Client: What surface does this 76-residue minibinder cover? Its target is a PTS EIIA type-2 domain-containing protein from unclassified Candidatus Omnitrophota.

Target sequence: MKIMDFLSKKAIGADIKSTKKEDVIRELVDLLIASEEIDKKYRNKLIEQLMAREALGSTAIGQGVGIPHTKSECVNKLIAVFGLSQAGVDFDSLDGEKAYIFFLLIAPIDSAGPHLKALARISRLLKDKYFRDALRECKDEKSILKVIVQEDEKKI

Starting binder: DFLRQVAEFKRQSLEEKARIMRRALKRALHASQGSNEAAAARAETMVYYLLFAIGPDEIDRLIEALNEQIANPDAD

The predicted pose of the binder on its target:
Amino acid sequence: MKIMDFLSKKAIGADIKSTKKEDVIRELVDLLIASEEIDKKYRNKLIEQLMAREALGSTAIGQGVGIPHTKSECVNKLIAVFGLSQAGVDFDSLDGEKAYIFFLLIAPIDSAGPHLKALARISRLLKDKYFRDALRECKDEKSILKVIVQEDEKKI
Amino acid sequence: DFLRQVAEFKRQSLEEKARIMRRALKRALHASQGSNEAAAARAETMVYYLLFAIGPDEIDRLIEALNEQIANPDAD
């Protein structure tokens, strides 16, 4: 499974404005709506489901990375959105630091295997400091897409 | 508590980490077939935290174990 199997080229934000957890989740869901990956009528339900998952424990586990995720009946396939924050977000990270790099992932209710594979793929790429640094140096969506595609093609 | 289990996992040998990961995956895949959404969400959250607890020199071996378990749910 590759990142580009579930990340739309349109679902990339180079300049996340929000600095608090729920606001960033709202901003990322609004990017999915703007990229036409989800219907806007599901906006509040998806935000509620993502925040319910966060309540089990922060998805920002350290090194500037957050991967908000949930399963939802609002989607019929794996979808993701990427967001980059220059200022950093107070996302209750387990290492006490801000988060800058966000992959938000939504999976269908009946897709537990594919969901876990997608999280594993994202985890594998984001453990590489070179990849994290390259993402944080990007200034626009086109550059972010290029970095993601190159790293996704390079690793199995 | 997830964080306590993650701390214990980090102390284990690579062989023990692989065993713990396979068990967590089996629980998550099994829970997702049932009707208890809360149990499924908690089981999947445990796998998520273990994925991020894996060190960079361990990640490929443990991801291989994950992919094998998902492809063959009945395998030991």

Consultant: It covers a largely nonpolar patch formed by a target helix bearing Leu116 and Ala120, together with nearby loops and a strand. The target's Arg53, Lys71, Arg124 and Lys127 add positive charge around it. All structures and binding effects here are computed predictions, with no experimental measurements behind them. Each design is compared with the parent sequence, meaning the best so far.

Client: Do the binder replacements A28D and D60E bring about stronger binding than the start?

Consultant: No, predicted binding weakens greatly. Binder Asp28 forms a salt bridge with target Lys71, while binder Glu44 loses its own bridge to that lysine. Binder Glu60 keeps the aspartate's pairing with target Arg124. Competition for the lysine may hurt, but the two replacements cannot be separated.

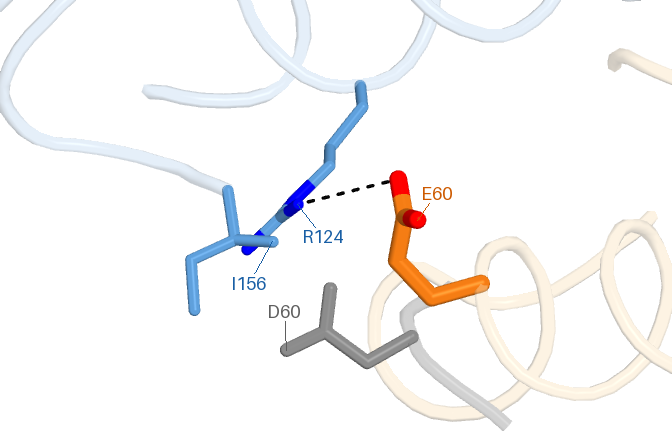
D60E beside target Arg124 and Ile156, with the old side chain gray, the new one orange and target residues blue. Here and below, any dashes link polar atoms that lie close in one sampled model; some don't hold up in repeat predictions, and the text doesn't count them.

Client: Consider E44I with I63V. Does the pair raise, lower or preserve binding?

Consultant: It raises predicted binding, and this design becomes the parent sequence. In the binder's third helix, Ile44 gives up the salt bridge but still lies against target Lys71 and Leu116, and adds His115. Binder Val63 loses the isoleucine's contact with target Ala120. Nonpolar packing may suit position 44 better than charge, though neither replacement is isolated.

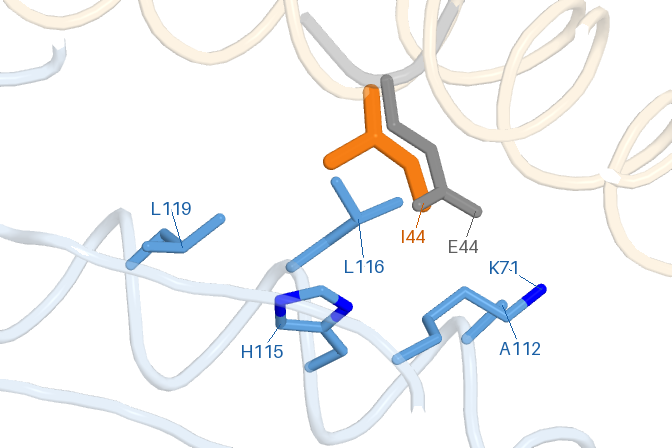
E44I among target Lys71, His115 and Leu116.

Client: Summarise the binding consequence of Y48F.

Consultant: Essentially unaltered binding is predicted, so the binder keeps Tyr48. Phenylalanine loses the hydrogen bond to the target's Thr59 backbone and the contact with Leu119, but still nestles among target Thr59, Ile61, Ile67 and His69. The ring seems to matter more than its hydroxyl.

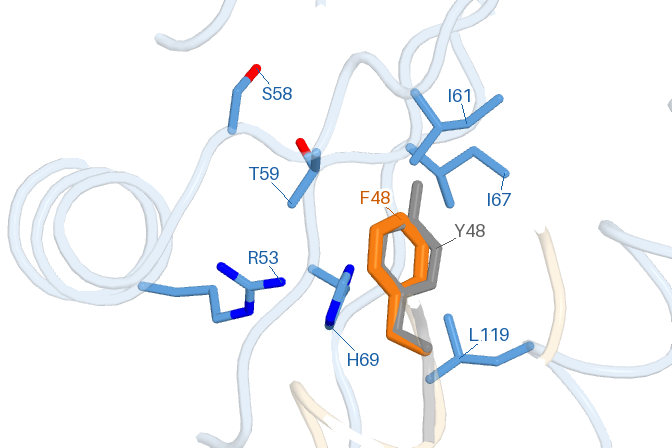
Y48F among target Thr59, Ile61, Ile67 and His69.

Client: So if I introduce I44L and P56S, does binding go down?

Consultant: Yes, it is predicted to drop. Binder Leu44 retains target Lys71 and Leu116 but misses His115. In the binder's loop, Pro56 only grazes target Lys127, and serine makes no lasting contact. Either the altered branching or the loss of proline's rigidity could be responsible.

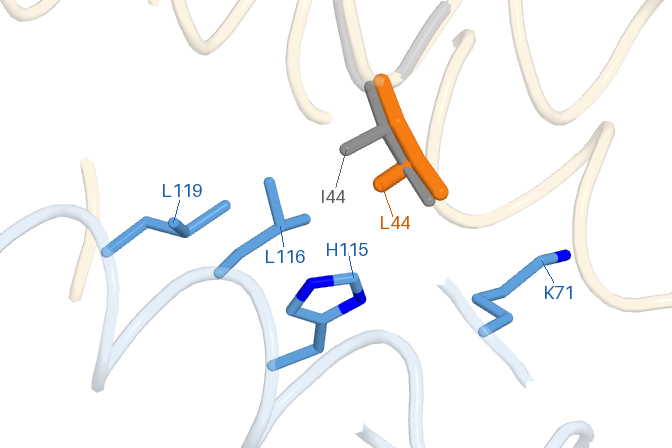
I44L near target Lys71, His115 and Leu116.

Client: What do Y49M and V63D do to binding?

Consultant: They sharply weaken modelled binding. Binder Met49 still meets target Ile61 and Leu94, but lacks the tyrosine's hydrogen bonds to the backbone of target Gly57 and Ser58. Binder Asp63 turns a glancing contact with target Arg124 into a salt bridge, which does not rescue the pair.

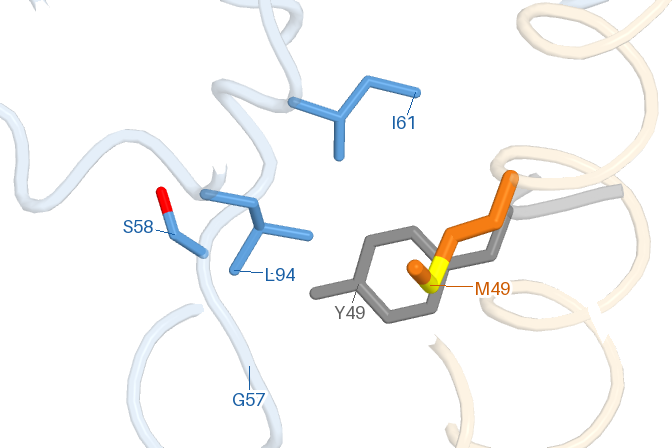
Y49M beside target Gly57, Ser58, Ile61 and Leu94.

Client: Does I54A give stronger binding than the parent sequence?

Consultant: Yes, stronger binding is predicted, and the replacement is carried forward. This binder loop residue hydrogen-bonds to target Lys127 through its backbone, before and after. Elsewhere, binder Phe52 gains target Leu94 and binder Val63 gains target Ala120, while some other packing is lost. A smaller side chain may let the neighbouring helices settle better.

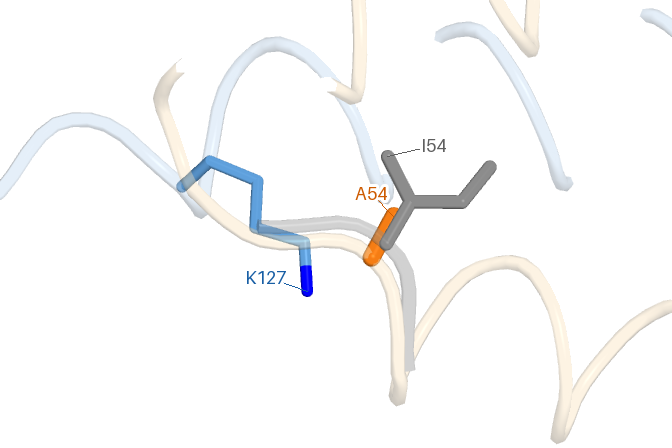
I54A next to target Lys127.

Client: Consider Y48H with L66K. Is binding raised, lowered or preserved?

Consultant: Greatly lowered, by prediction. Binder His48 loses the hydrogen bond to target Thr59 and trades target Ile67 for Leu119. Binder Lys66 keeps target Ala120 but loses Lys117. A smaller, more polar ring could fit poorly, and the new lysine could be repelled, but their shares are unknown.

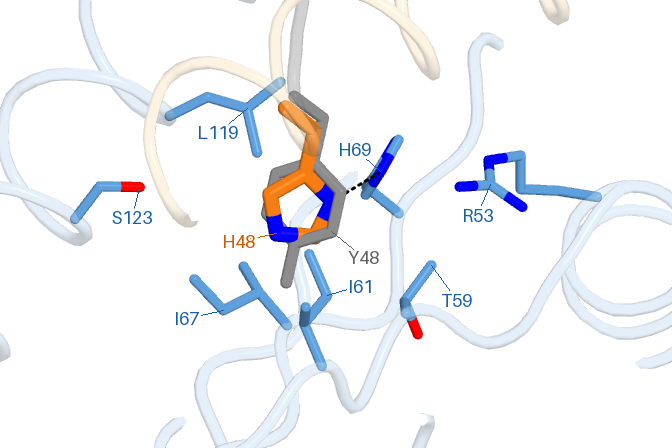
Y48H among target Thr59, Ile67, His69 and Leu119.

Client: Sum up the effect of L29N on binding.

Consultant: Reduced binding is expected. Leu29, in the binder's second helix, rests against target Ala112, whereas asparagine hardly reaches it. This edge of the patch probably prefers a nonpolar partner.

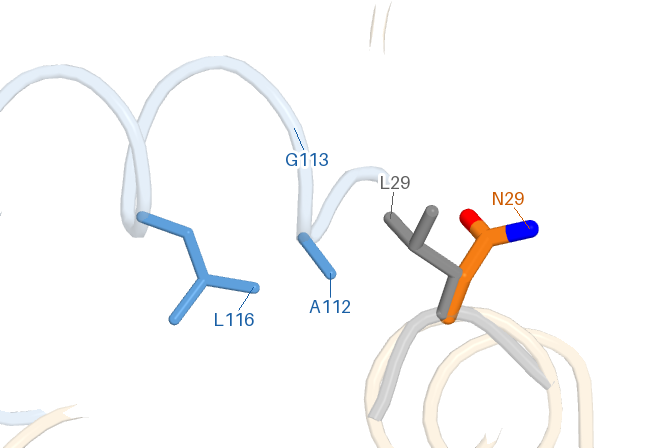
L29N near target Ala112, Gly113 and Leu116.

Client: If I introduce A28S, does binding go down?

Consultant: Yes, computed binding drops steeply. Binder Ala28 only brushes target Leu116, and serine has no stable contact. Binder Leu29 also loses target Ala112, and binder Ile44 loses target Lys71 and His115. A polar group here may disturb how the binder's helices present those neighbours.

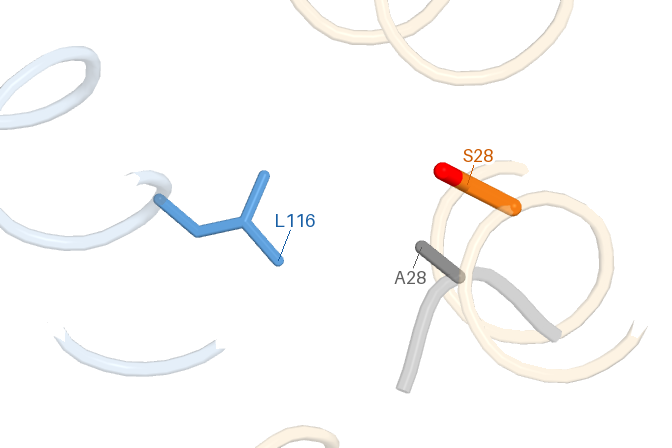
A28S beside target Leu116.

Client: What does F52Y with I59D do to binding?

Consultant: It weakens predicted binding. Binder Tyr52 keeps target Ile61 and exchanges Leu94 for Val65 and Ser123, but its backbone no longer bonds to target Lys127. Binder Asp59 keeps the isoleucine's partners and adds a salt bridge to that lysine. The binder's fourth helix also loses packing against target Ala120, which may outweigh the new bridge.

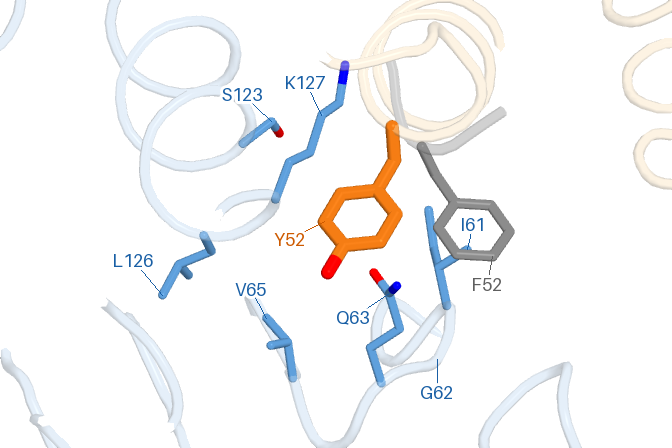
F52Y among target Ile61, Val65, Ser123 and Lys127.

Client: Do L25T and F52A bring about stronger binding than the parent sequence?

Consultant: Yes, predicted binding strengthens, and both join the parent sequence. Binder Thr25, like the leucine, only skims target Leu116. Binder Ala52 loses target Leu94 but keeps Ile61 and its backbone bond to target Lys127. Binder Ala28 and Leu29 now press against target Leu116, and binder Leu51 against target Leu119. Less bulk may allow closer seating, with credit belonging to the pair.

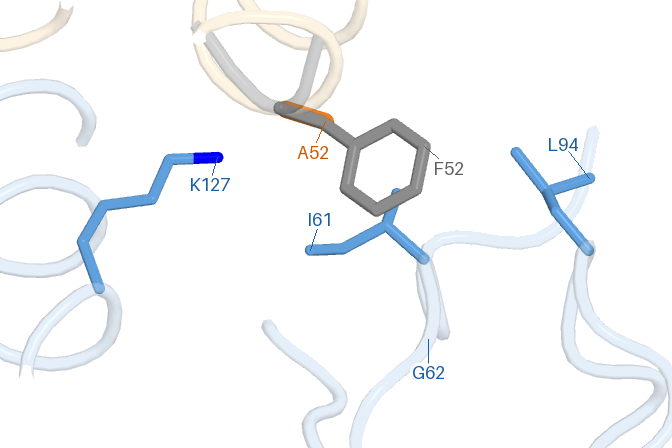
F52A near target Ile61, Leu94 and Lys127.

Client: Summarise the consequence of Y48F in this new parent sequence.

Consultant: Predicted binding is about the same, and tyrosine stays. The ring retains its packing partners, so the lost hydrogen bond to target Thr59 again appears dispensable.

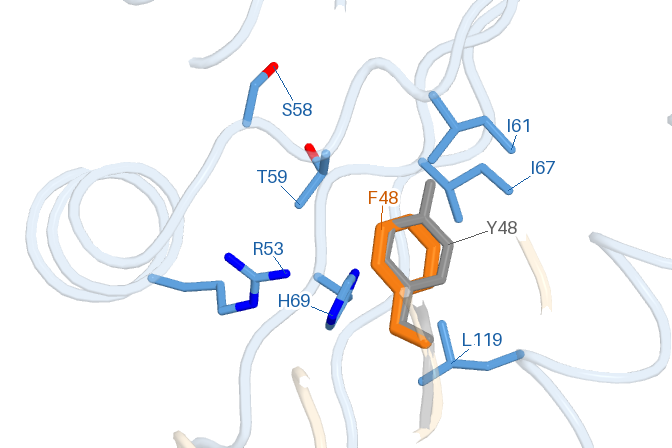
Y48F surrounded by target Thr59, Ile61, Ile67 and His69.

Client: So if I introduce V63I and N67Y, does binding fall?

Consultant: No, it holds steady in the prediction, and neither is kept. Binder Ile63 touches target Arg124 as well as Ala120. Binder Tyr67 lies against target Lys117, which asparagine scarcely reaches, and bonds to the backbone of target Met1. Packing lost by binder Leu29 and Leu66 may offset these gains.

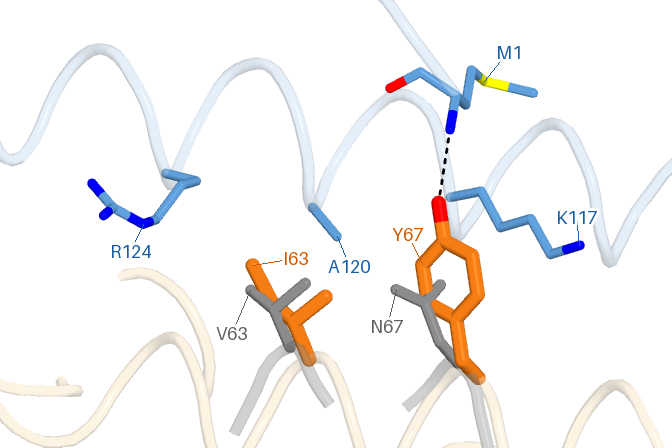
V63I and N67Y with target Met1, Lys117, Ala120 and Arg124.

Client: What do Y48F and N67D do to binding?

Consultant: Nothing notable is predicted, so the parent sequence stands. Binder Phe48 again preserves the ring contacts without the hydrogen bond, and binder Asp67, like asparagine, only grazes target Lys117.

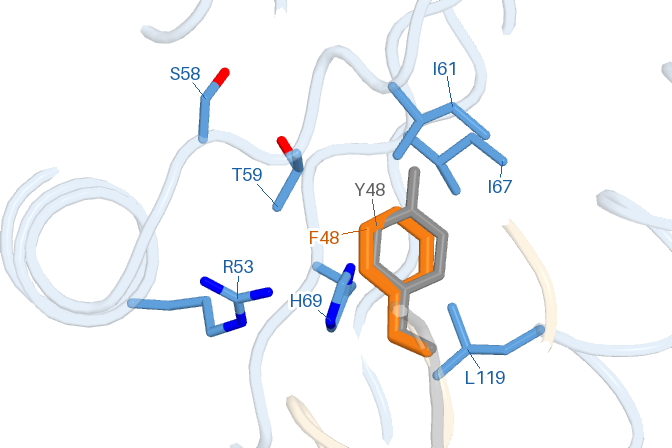
Y48F beside target Thr59, Ile61, Ile67 and His69.

Client: Do A54K and D60S produce stronger binding than the parent sequence?

Consultant: No, modelled binding weakens greatly, and the binder shifts position. Its Lys54 loses the backbone bond to target Lys127, and its Ser60 loses the salt bridge to target Arg124. Binder Ile44 and Tyr48 lose contacts too. Adding positive charge while removing negative charge plausibly suits this basic region poorly.

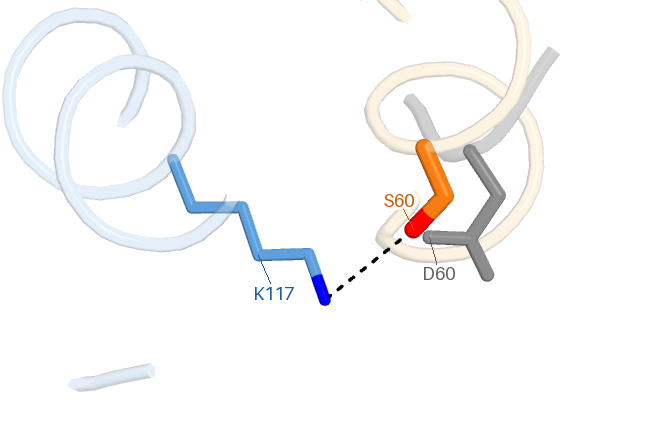
D60S with target Lys117, the old binder overlaid on the new pose.

Client: Consider T45W with D60E. Does that raise, lower or preserve binding?

Consultant: It lowers predicted binding. Binder Trp45 spreads over target Arg53, Leu56 and Gly57 but loses threonine's hydrogen bond to the arginine. Binder Arg42 and Tyr49 lose target Leu56 and Gly57 respectively, suggesting crowding. Binder Glu60 keeps the bridge to target Arg124, though it may still contribute to the decline.

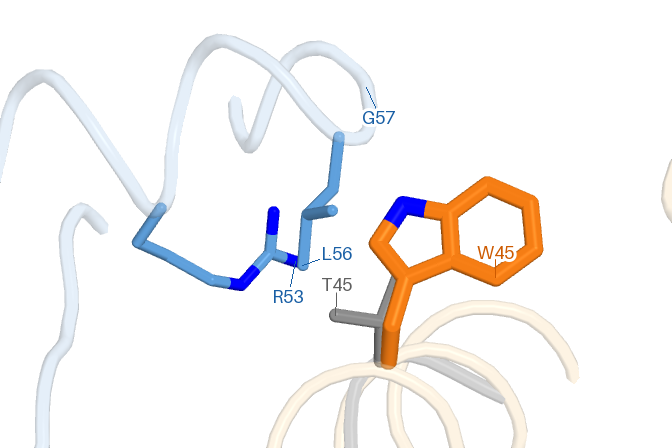
T45W against target Arg53, Leu56 and Gly57.

Client: Summarise what L66Q means for binding.

Consultant: Little change is expected, so leucine stays. Binder Leu66 sits against target Lys117 and Ala120, whereas glutamine contacts target Leu116 and hydrogen-bonds to its backbone. That bond may compensate for packing lost here and at binder Ala28 and Leu51.

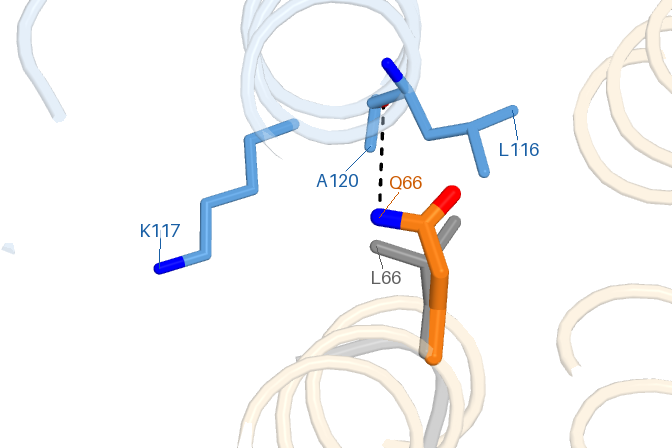
L66Q near target Leu116, Lys117 and Ala120.

Client: Which design is best overall?

Consultant: The one carrying L25T, E44I, F52A, I54A and I63V. It is predicted to bind far better than the start, with a confidently modelled interface.

Its sequence: DFLRQVAEFKRQSLEEKARIMRRATKRALHASQGSNEAAAARAITMVYYLLAAAGPDEIDRLVEALNEQIANPDAD

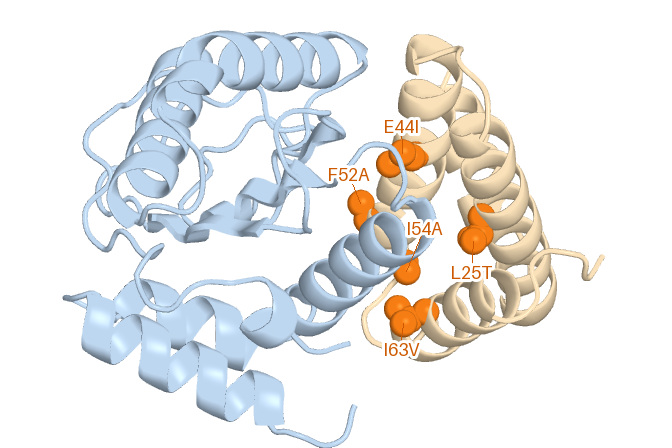
The whole final complex, with the target pale blue, the binder pale orange and side chains that differ from the start as orange spheres.

Client: What does this target want from a binder?

Consultant: The predictions favor a nonpolar centre, with binder Ala28, Leu29, Ile44, Val47 and Leu51 covering the target helix around Leu116. They favor tyrosine or phenylalanine at binder position 48, with binder Thr45 and Tyr49 hydrogen-bonding to target Arg53 and the nearby loop. At the basic edge, the favored designs pair binder Asp60 with target Arg124, while small binder residues, Ala52 and Ala54, offer their backbones to target Lys127. Binder Ile59, Val63, Leu66 and Ile70 extend the packing, with some latitude at 63, 66 and 67.

The predictions disfavor polar replacements at binder positions 28 and 29. Paired replacements also caution, less conclusively, against Trp45, His48, Met49, Lys54 and Ser60 in the binder. Avoid adding salt bridges at the expense of existing contacts, since every design that does so here is predicted to bind more weakly.